Target, an HTH luxR-type domain-containing protein from a Cytophagales bacterium: MAYFRGKKEAGAALSNLSERELEIIKEIAVGGSSVDIAERLHLSAHTVRTHRRNILHKLGIKNTAELIHTAMENGWI

Starting antibody Fv: VH: EVQLVESGGGLIQPGGSLRLSCAASGLTVSRYAMSWVRQAPGKGLEWVSVIRHDGITKYADSVKGRFTISRDNSKNTLYLQMNSLRAEDTAVYYCARLTANNDSWGQGTLVTVSS VL: DIQMTQSPSSLSASVGDRVTITCQASQDIDDLLNWYQQKPGKAPKLLIYDADSLQTGVPSRFSGSGSGTDFTFTISSLQPEDIATYYCQQQLSSPRTFGQGTRLEIK

The site spans helical target residues from Glu27 to Arg40, interrupted by the Gly31–Ser33 loop, a basic helix bearing Arg49, Arg52 and Arg53, and a patch formed by Asn63, Thr64, Ala65 and Ile68. Antibody residues are marked VH or VL and numbered sequentially along each chain. All structures and outcomes here are computed, and no affinity is measured.

The first variant combines VH Asn102Asp with VL Tyr49Leu. VH Asn102 has no stable target contact, while VL Tyr49, in the framework, rests against target Asn63 and Ala65. Predicted affinity is higher than at the start, and both mutations are kept. VL Leu49 retains only Ala65, VH Asp102 stays clear of the target, and VH Asn101 now reaches Ile68. That hints at a closer CDR-H3 fit, but neither mutation can be credited alone.

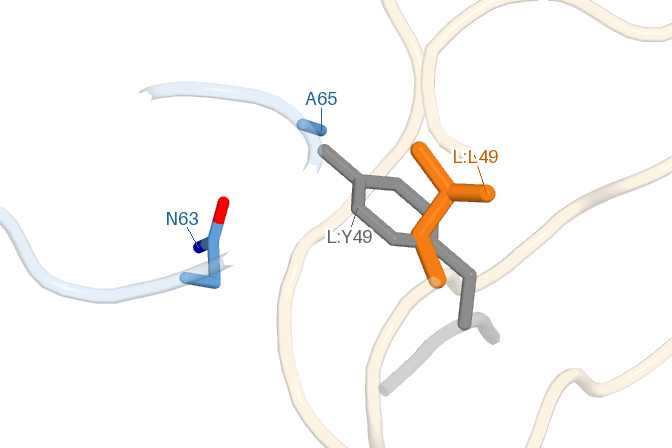
VL Tyr49Leu beside target Asn63 and Ala65, with the old side chain gray, the new one orange and target residues blue. Only one of the repeated predictions is pictured each time, with dashes for its possible hydrogen bonds; the description keeps to bonds found in a majority of the models.

VL Ile29Leu changes a CDR-L1 residue that only grazes target Arg49. Against the best design so far, predicted affinity is about the same, so isoleucine stays. Leucine makes the same marginal contact, as might be expected of a similar hydrophobic side chain.

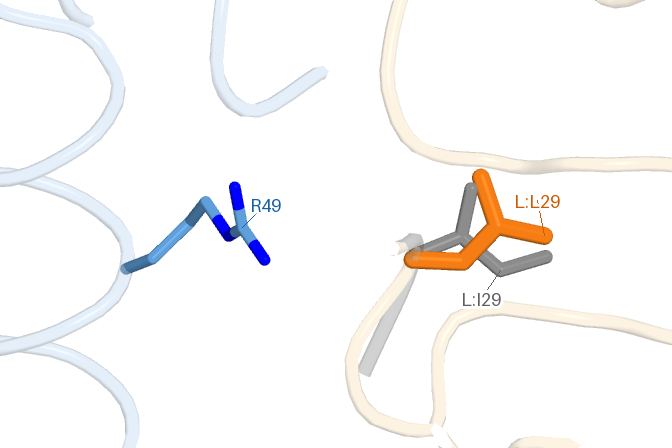
VL Ile29Leu near target Arg49.

VH His53Ala replaces a CDR-H2 residue that hydrogen-bonds to target Glu27 and lies against Val30 and Arg40. Predicted affinity is lower, and the mutation is dropped. Alanine contacts only Val30, adding a backbone hydrogen bond. VH Arg52 gains Glu27, Val30 and Gly31, while VH Tyr32 and Ala33 lose their hold on Val30 and Gly31. The histidine ring probably helps seat these loops.

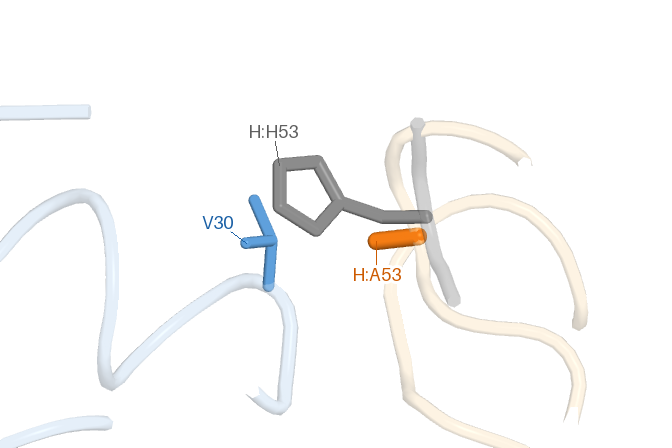
VH His53Ala at target Val30, with the old binder laid onto the new pose.

VL Asp28Tyr comes with VL Leu92Gln. VL Asp28 forms a salt bridge and a backbone hydrogen bond with target Arg49. VL Leu92, in CDR-L3, leans on that arginine and bonds through its backbone to Ser33, Ser34 and Val35. The pair gives lower predicted affinity and is discarded. Both new residues touch Arg49, and glutamine hydrogen-bonds to it, but the Ser33 bond is gone. Neutral groups may be poor substitutes for an acid beside this arginine.

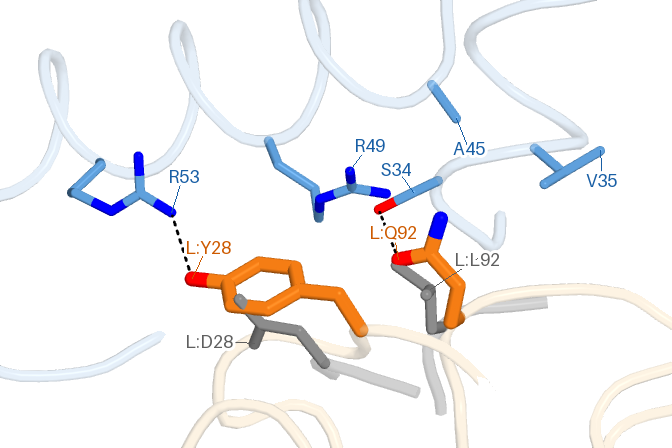
VL Asp28Tyr and Leu92Gln with target Ser34, Val35, Arg49 and Arg53.

VH Lys58Phe and VL Leu32Ile alter both chains. The lysine forms salt bridges with target Asp36 and Glu39, and the leucine sits against target Arg52. Predicted affinity is far lower, and neither is kept. The complex cannot be modelled reliably, so its contacts are unknown. Lost charge pairing or isoleucine's branching near the backbone could be responsible.

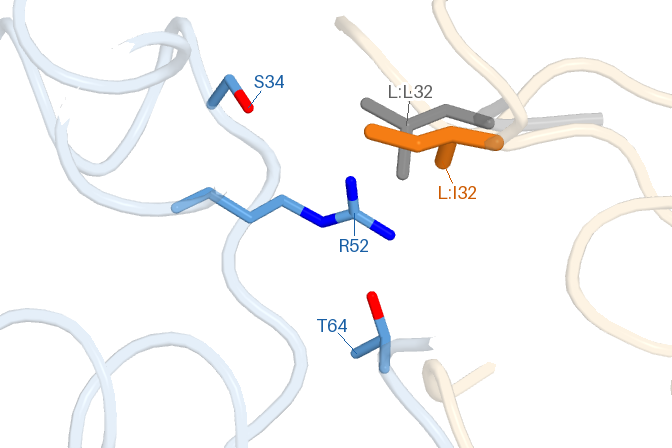
VL Leu32Ile with target Ser34, Arg52 and Thr64.

VH Ala100Leu, at a CDR-H3 contact with target Thr64, is paired with VL Leu32Tyr, beside target Arg52. This variant is rejected, with much lower predicted affinity. VH Leu100 meets Ile28 instead of Thr64, and the tyrosine covers Ser34, Arg49 and Arg52, hydrogen-bonding to the last. However, VH Asn101 loses Ala65 and VL Asp28 loses Arg49, suggesting that the added bulk displaces neighbours.

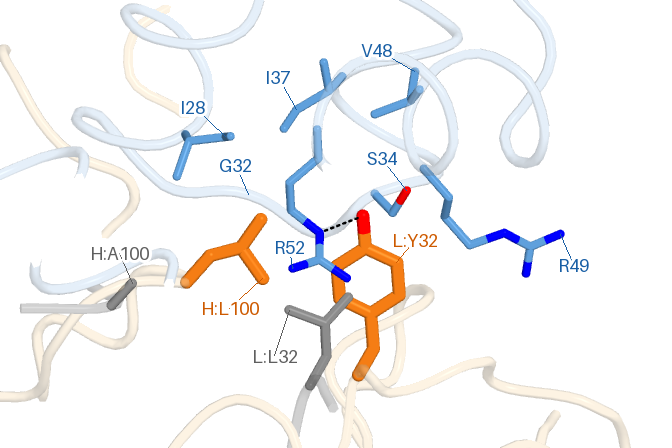
VH Ala100Leu and VL Leu32Tyr with target Ile28, Ser34, Arg49 and Arg52.

VL Leu49Phe and VL Leu92Glu replace the leucines against target Ala65 and Arg49, respectively. Predicted affinity is higher, and both join the best design so far. Phenylalanine covers Asn63 as well as Ala65. Glutamate keeps the backbone bonds to Ser34 and Val35, adds a hydrogen bond to Ser34 and forms a salt bridge with Arg49, which VL Asp28 releases. An acid plausibly suits this spot better than the earlier glutamine, though neither is tested alone.

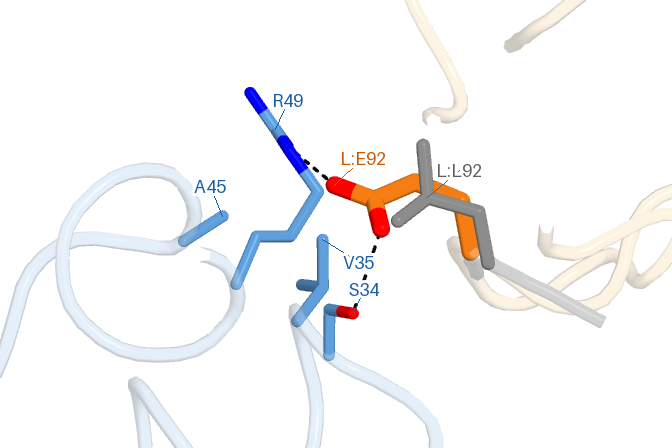
VL Leu92Glu with target Ser34, Val35, Ala45 and Arg49.

VH Arg31Leu accompanies VL Asp30Glu. The arginine brushes target Val30, while the aspartate touches Arg49 and forms a salt bridge with Arg53. Predicted affinity comes out far lower, so both are dropped. VH Leu31 remains peripheral, VL Glu30 pairs with both target arginines, and VL Leu32 loses a contact with Arg49. These changes do not explain so large a fall.

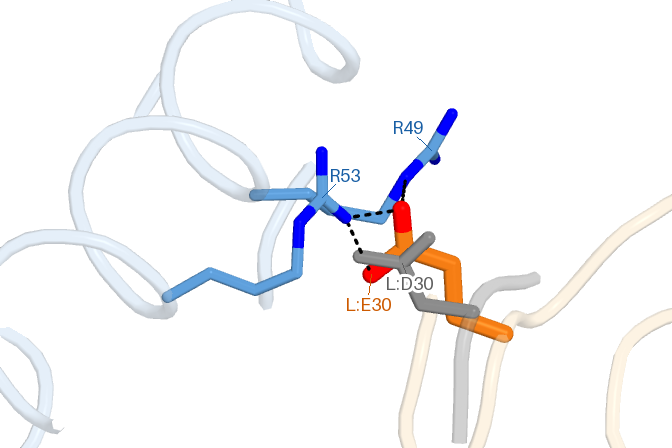
VL Asp30Glu with target Arg49 and Arg53.

VH Leu98Phe changes a CDR-H3 residue with no lasting target contact. It is carried forward with higher predicted affinity. The ring only skims target Gly31, but VH Ala100 gains Ala65, while VL Leu32 loses Arg49 and VL Arg96 loses a salt bridge to Asp36. The benefit may be indirect, through the shape of the loop.

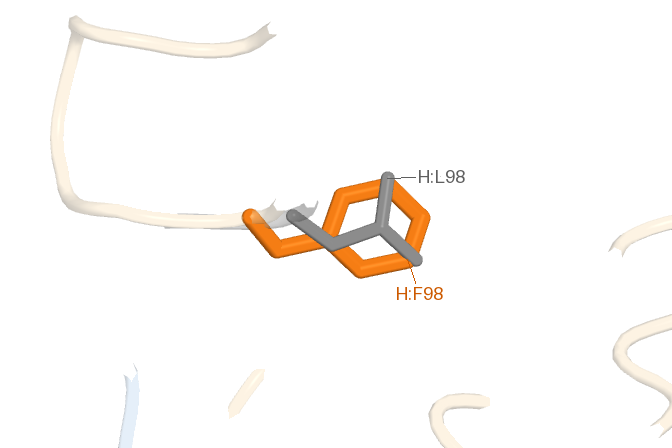
VH Leu98Phe, with no target residue close enough to be drawn.

VL Gln91Asp affects a residue in faint contact with target Ser33 and Ser34. Predicted affinity is lower, and glutamine stays. Aspartate is equally marginal, although VH Asn101 regains Ile68 and VL Leu32 regains Arg49. The contacts offer no explanation, but a charge without a partner could be costly.

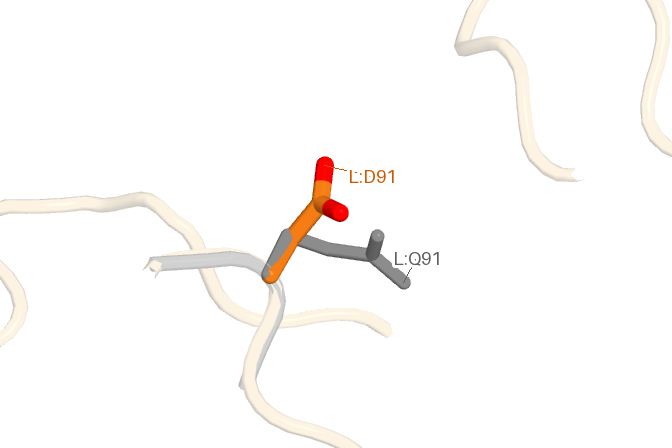
VL Gln91Asp, with no target residue near enough to be shown.

VL Leu32Phe and VL Asp50Glu both involve target Arg52. The leucine lies against it, and the aspartate forms a salt bridge with it while touching Asn63 and hydrogen-bonding to Thr64. With lower predicted affinity, the pair is set aside. The Arg52 and Thr64 interactions survive, but VL Glu50 and Ser53 no longer nestle against Asn63, nor VL Glu92 against Arg49. The larger side chains may loosen the fit.

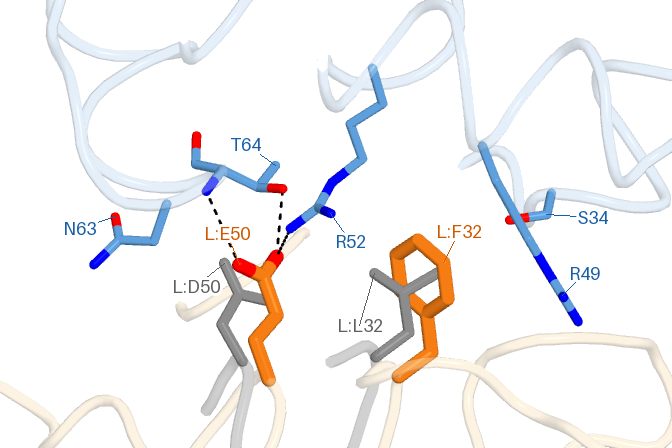
VL Leu32Phe and Asp50Glu with target Arg49, Arg52, Asn63 and Thr64.

VL Asp30Trp replaces the salt-bridge partner of target Arg53, and VL Leu32His again changes the residue beside target Arg52. Predicted affinity is far lower, and neither is retained. The rings contact the arginines, but the Arg53 salt bridge disappears, as do those from VL Asp31 and Asp50 to Arg52. Ring contacts apparently cannot make up for the lost charge pairing.

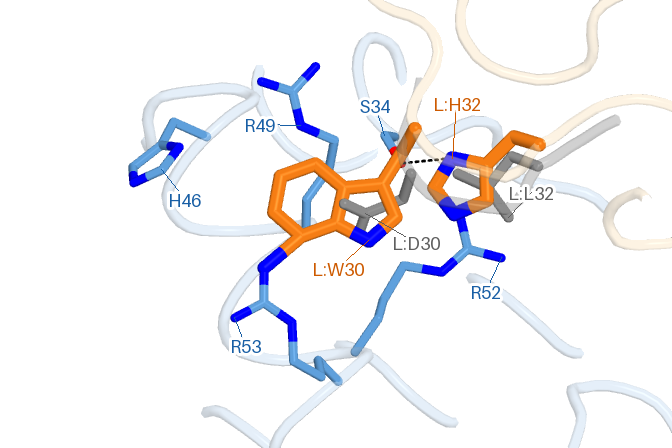
VL Asp30Trp and Leu32His with target Arg49, Arg52 and Arg53.

VH Arg52Lys changes a residue that forms salt bridges with target Asp36 and Glu39, and VL Leu32Trp changes the contact with target Arg52. The result is much lower predicted affinity, and both are discarded. Lysine keeps only Asp36, while tryptophan spreads over Ser33, Ser34 and Arg52. Crowding by the large ring is possible, but the effects cannot be separated here.

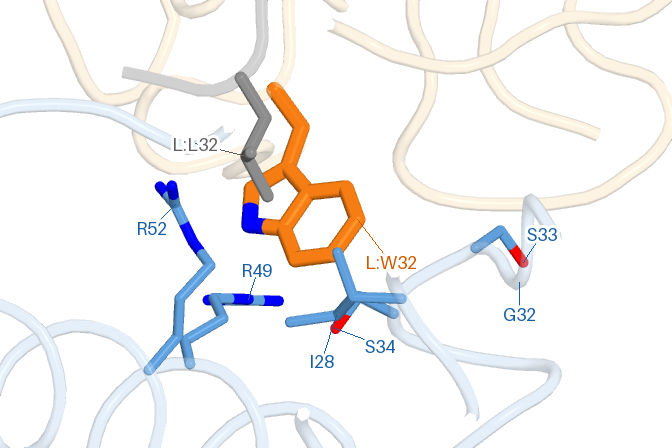
VL Leu32Trp with target Ser33, Ser34, Arg49 and Arg52.

VH Thr99Val alters a CDR-H3 residue loosely touching target Ile28, Ala29, Gly31 and Ile68. Predicted affinity is higher, making this the best design so far. Valine settles against Gly31. Exchanging a hydroxyl for a methyl at nearly constant size probably suits these largely nonpolar surroundings.

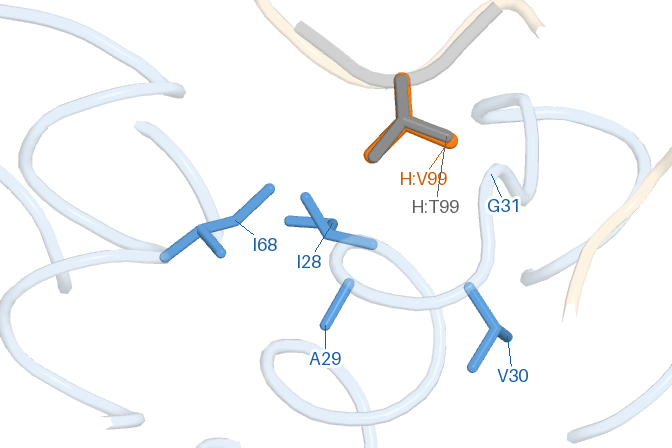
VH Thr99Val with target Ile28, Ala29, Gly31 and Ile68.

VH Asn101Tyr and VL Leu32Tyr replace residues resting on target Ala65 and Arg52, respectively. Far lower predicted affinity rules the pair out. VH Tyr101 reaches Ala65, Ile68 and His69, and VL Tyr32 touches Arg49 and hydrogen-bonds to Arg52. Yet VH Val99 loses Gly31, VH Ala100 loses Ala65 and VL Asp31 loses its Arg52 salt bridge, again suggesting displacement by bulky rings.

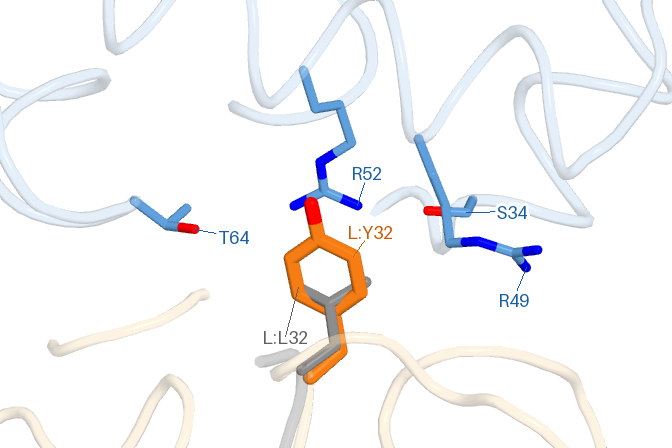
VL Leu32Tyr with target Ser34, Arg49, Arg52 and Thr64.

VH Arg52Asp reverses the charge of a residue that pairs with target Asp36 and Glu39 but also lies close to positively charged Arg40. Predicted affinity is essentially unchanged, and arginine stays. Aspartate makes no persistent contact, so relief from repulsion may offset the lost salt bridges. This tolerance points toward VL Leu32Trp, more than VH Arg52Lys, as the cause of that pair's fall.

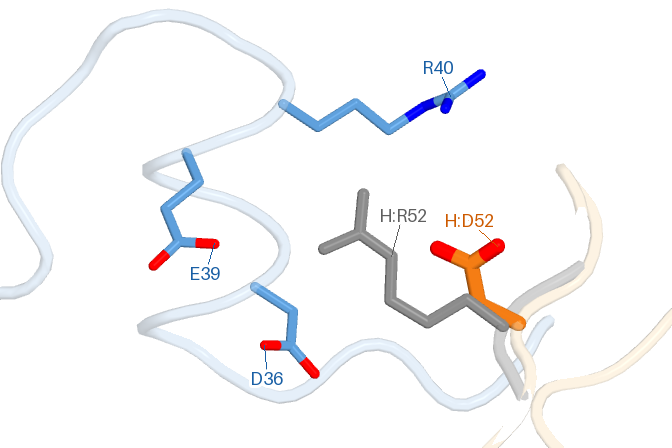
VH Arg52Asp with target Asp36, Glu39 and Arg40.

The best design overall carries VH Leu98Phe, Thr99Val and Asn102Asp with VL Tyr49Phe and Leu92Glu. Its interface is confidently modelled, and its predicted affinity is far higher than at the start.

Final design: VH: EVQLVESGGGLIQPGGSLRLSCAASGLTVSRYAMSWVRQAPGKGLEWVSVIRHDGITKYADSVKGRFTISRDNSKNTLYLQMNSLRAEDTAVYYCARFVANDDSWGQGTLVTVSS VL: DIQMTQSPSSLSASVGDRVTITCQASQDIDDLLNWYQQKPGKAPKLLIFDADSLQTGVPSRFSGSGSGTDFTFTISSLQPEDIATYYCQQQESSPRTFGQGTRLEIK

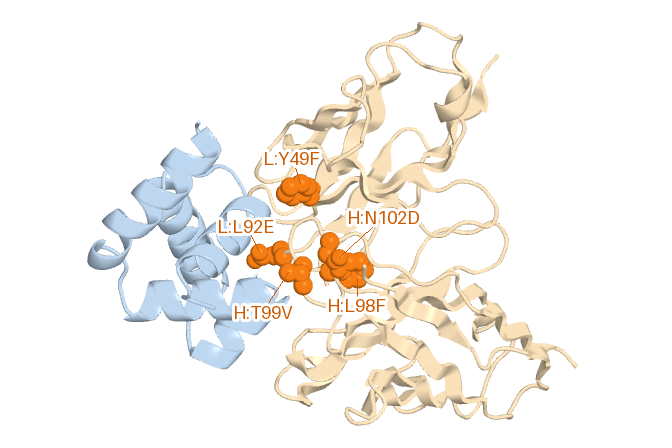
The whole final complex, with the target pale blue, the binder pale orange and side chains that differ from the start as orange spheres.

The predictions favor acids facing the target's basic helix: VL Glu92 at Arg49, VL Asp31 and Asp50 at Arg52, and VL Asp30 at Arg53. In CDR-H3 they favor hydrophobic VH Phe98 and Val99 near target Gly31, the only gains traced to single mutations. The preferred design also keeps compact VH Ala100 and Asn101, along with aromatic VL Phe49, over the Asn63–Ala65 patch. VH His53 is favored against target Val30 and Arg40, with VH Asp54 pairing with Arg40 and VH Lys58 with Asp36 and Glu39. The salt bridges of VH Arg52 appear dispensable.

The predictions argue against shrinking VH His53 to alanine, placing aspartate at VL 91, or trading acids for rings beside the target's arginines. Leucine is the safest choice at VL 32, since every replacement, always made alongside another mutation, has lower predicted affinity. Extra contacts from a bulky side chain seem to be a poor bargain when its neighbours lose theirs.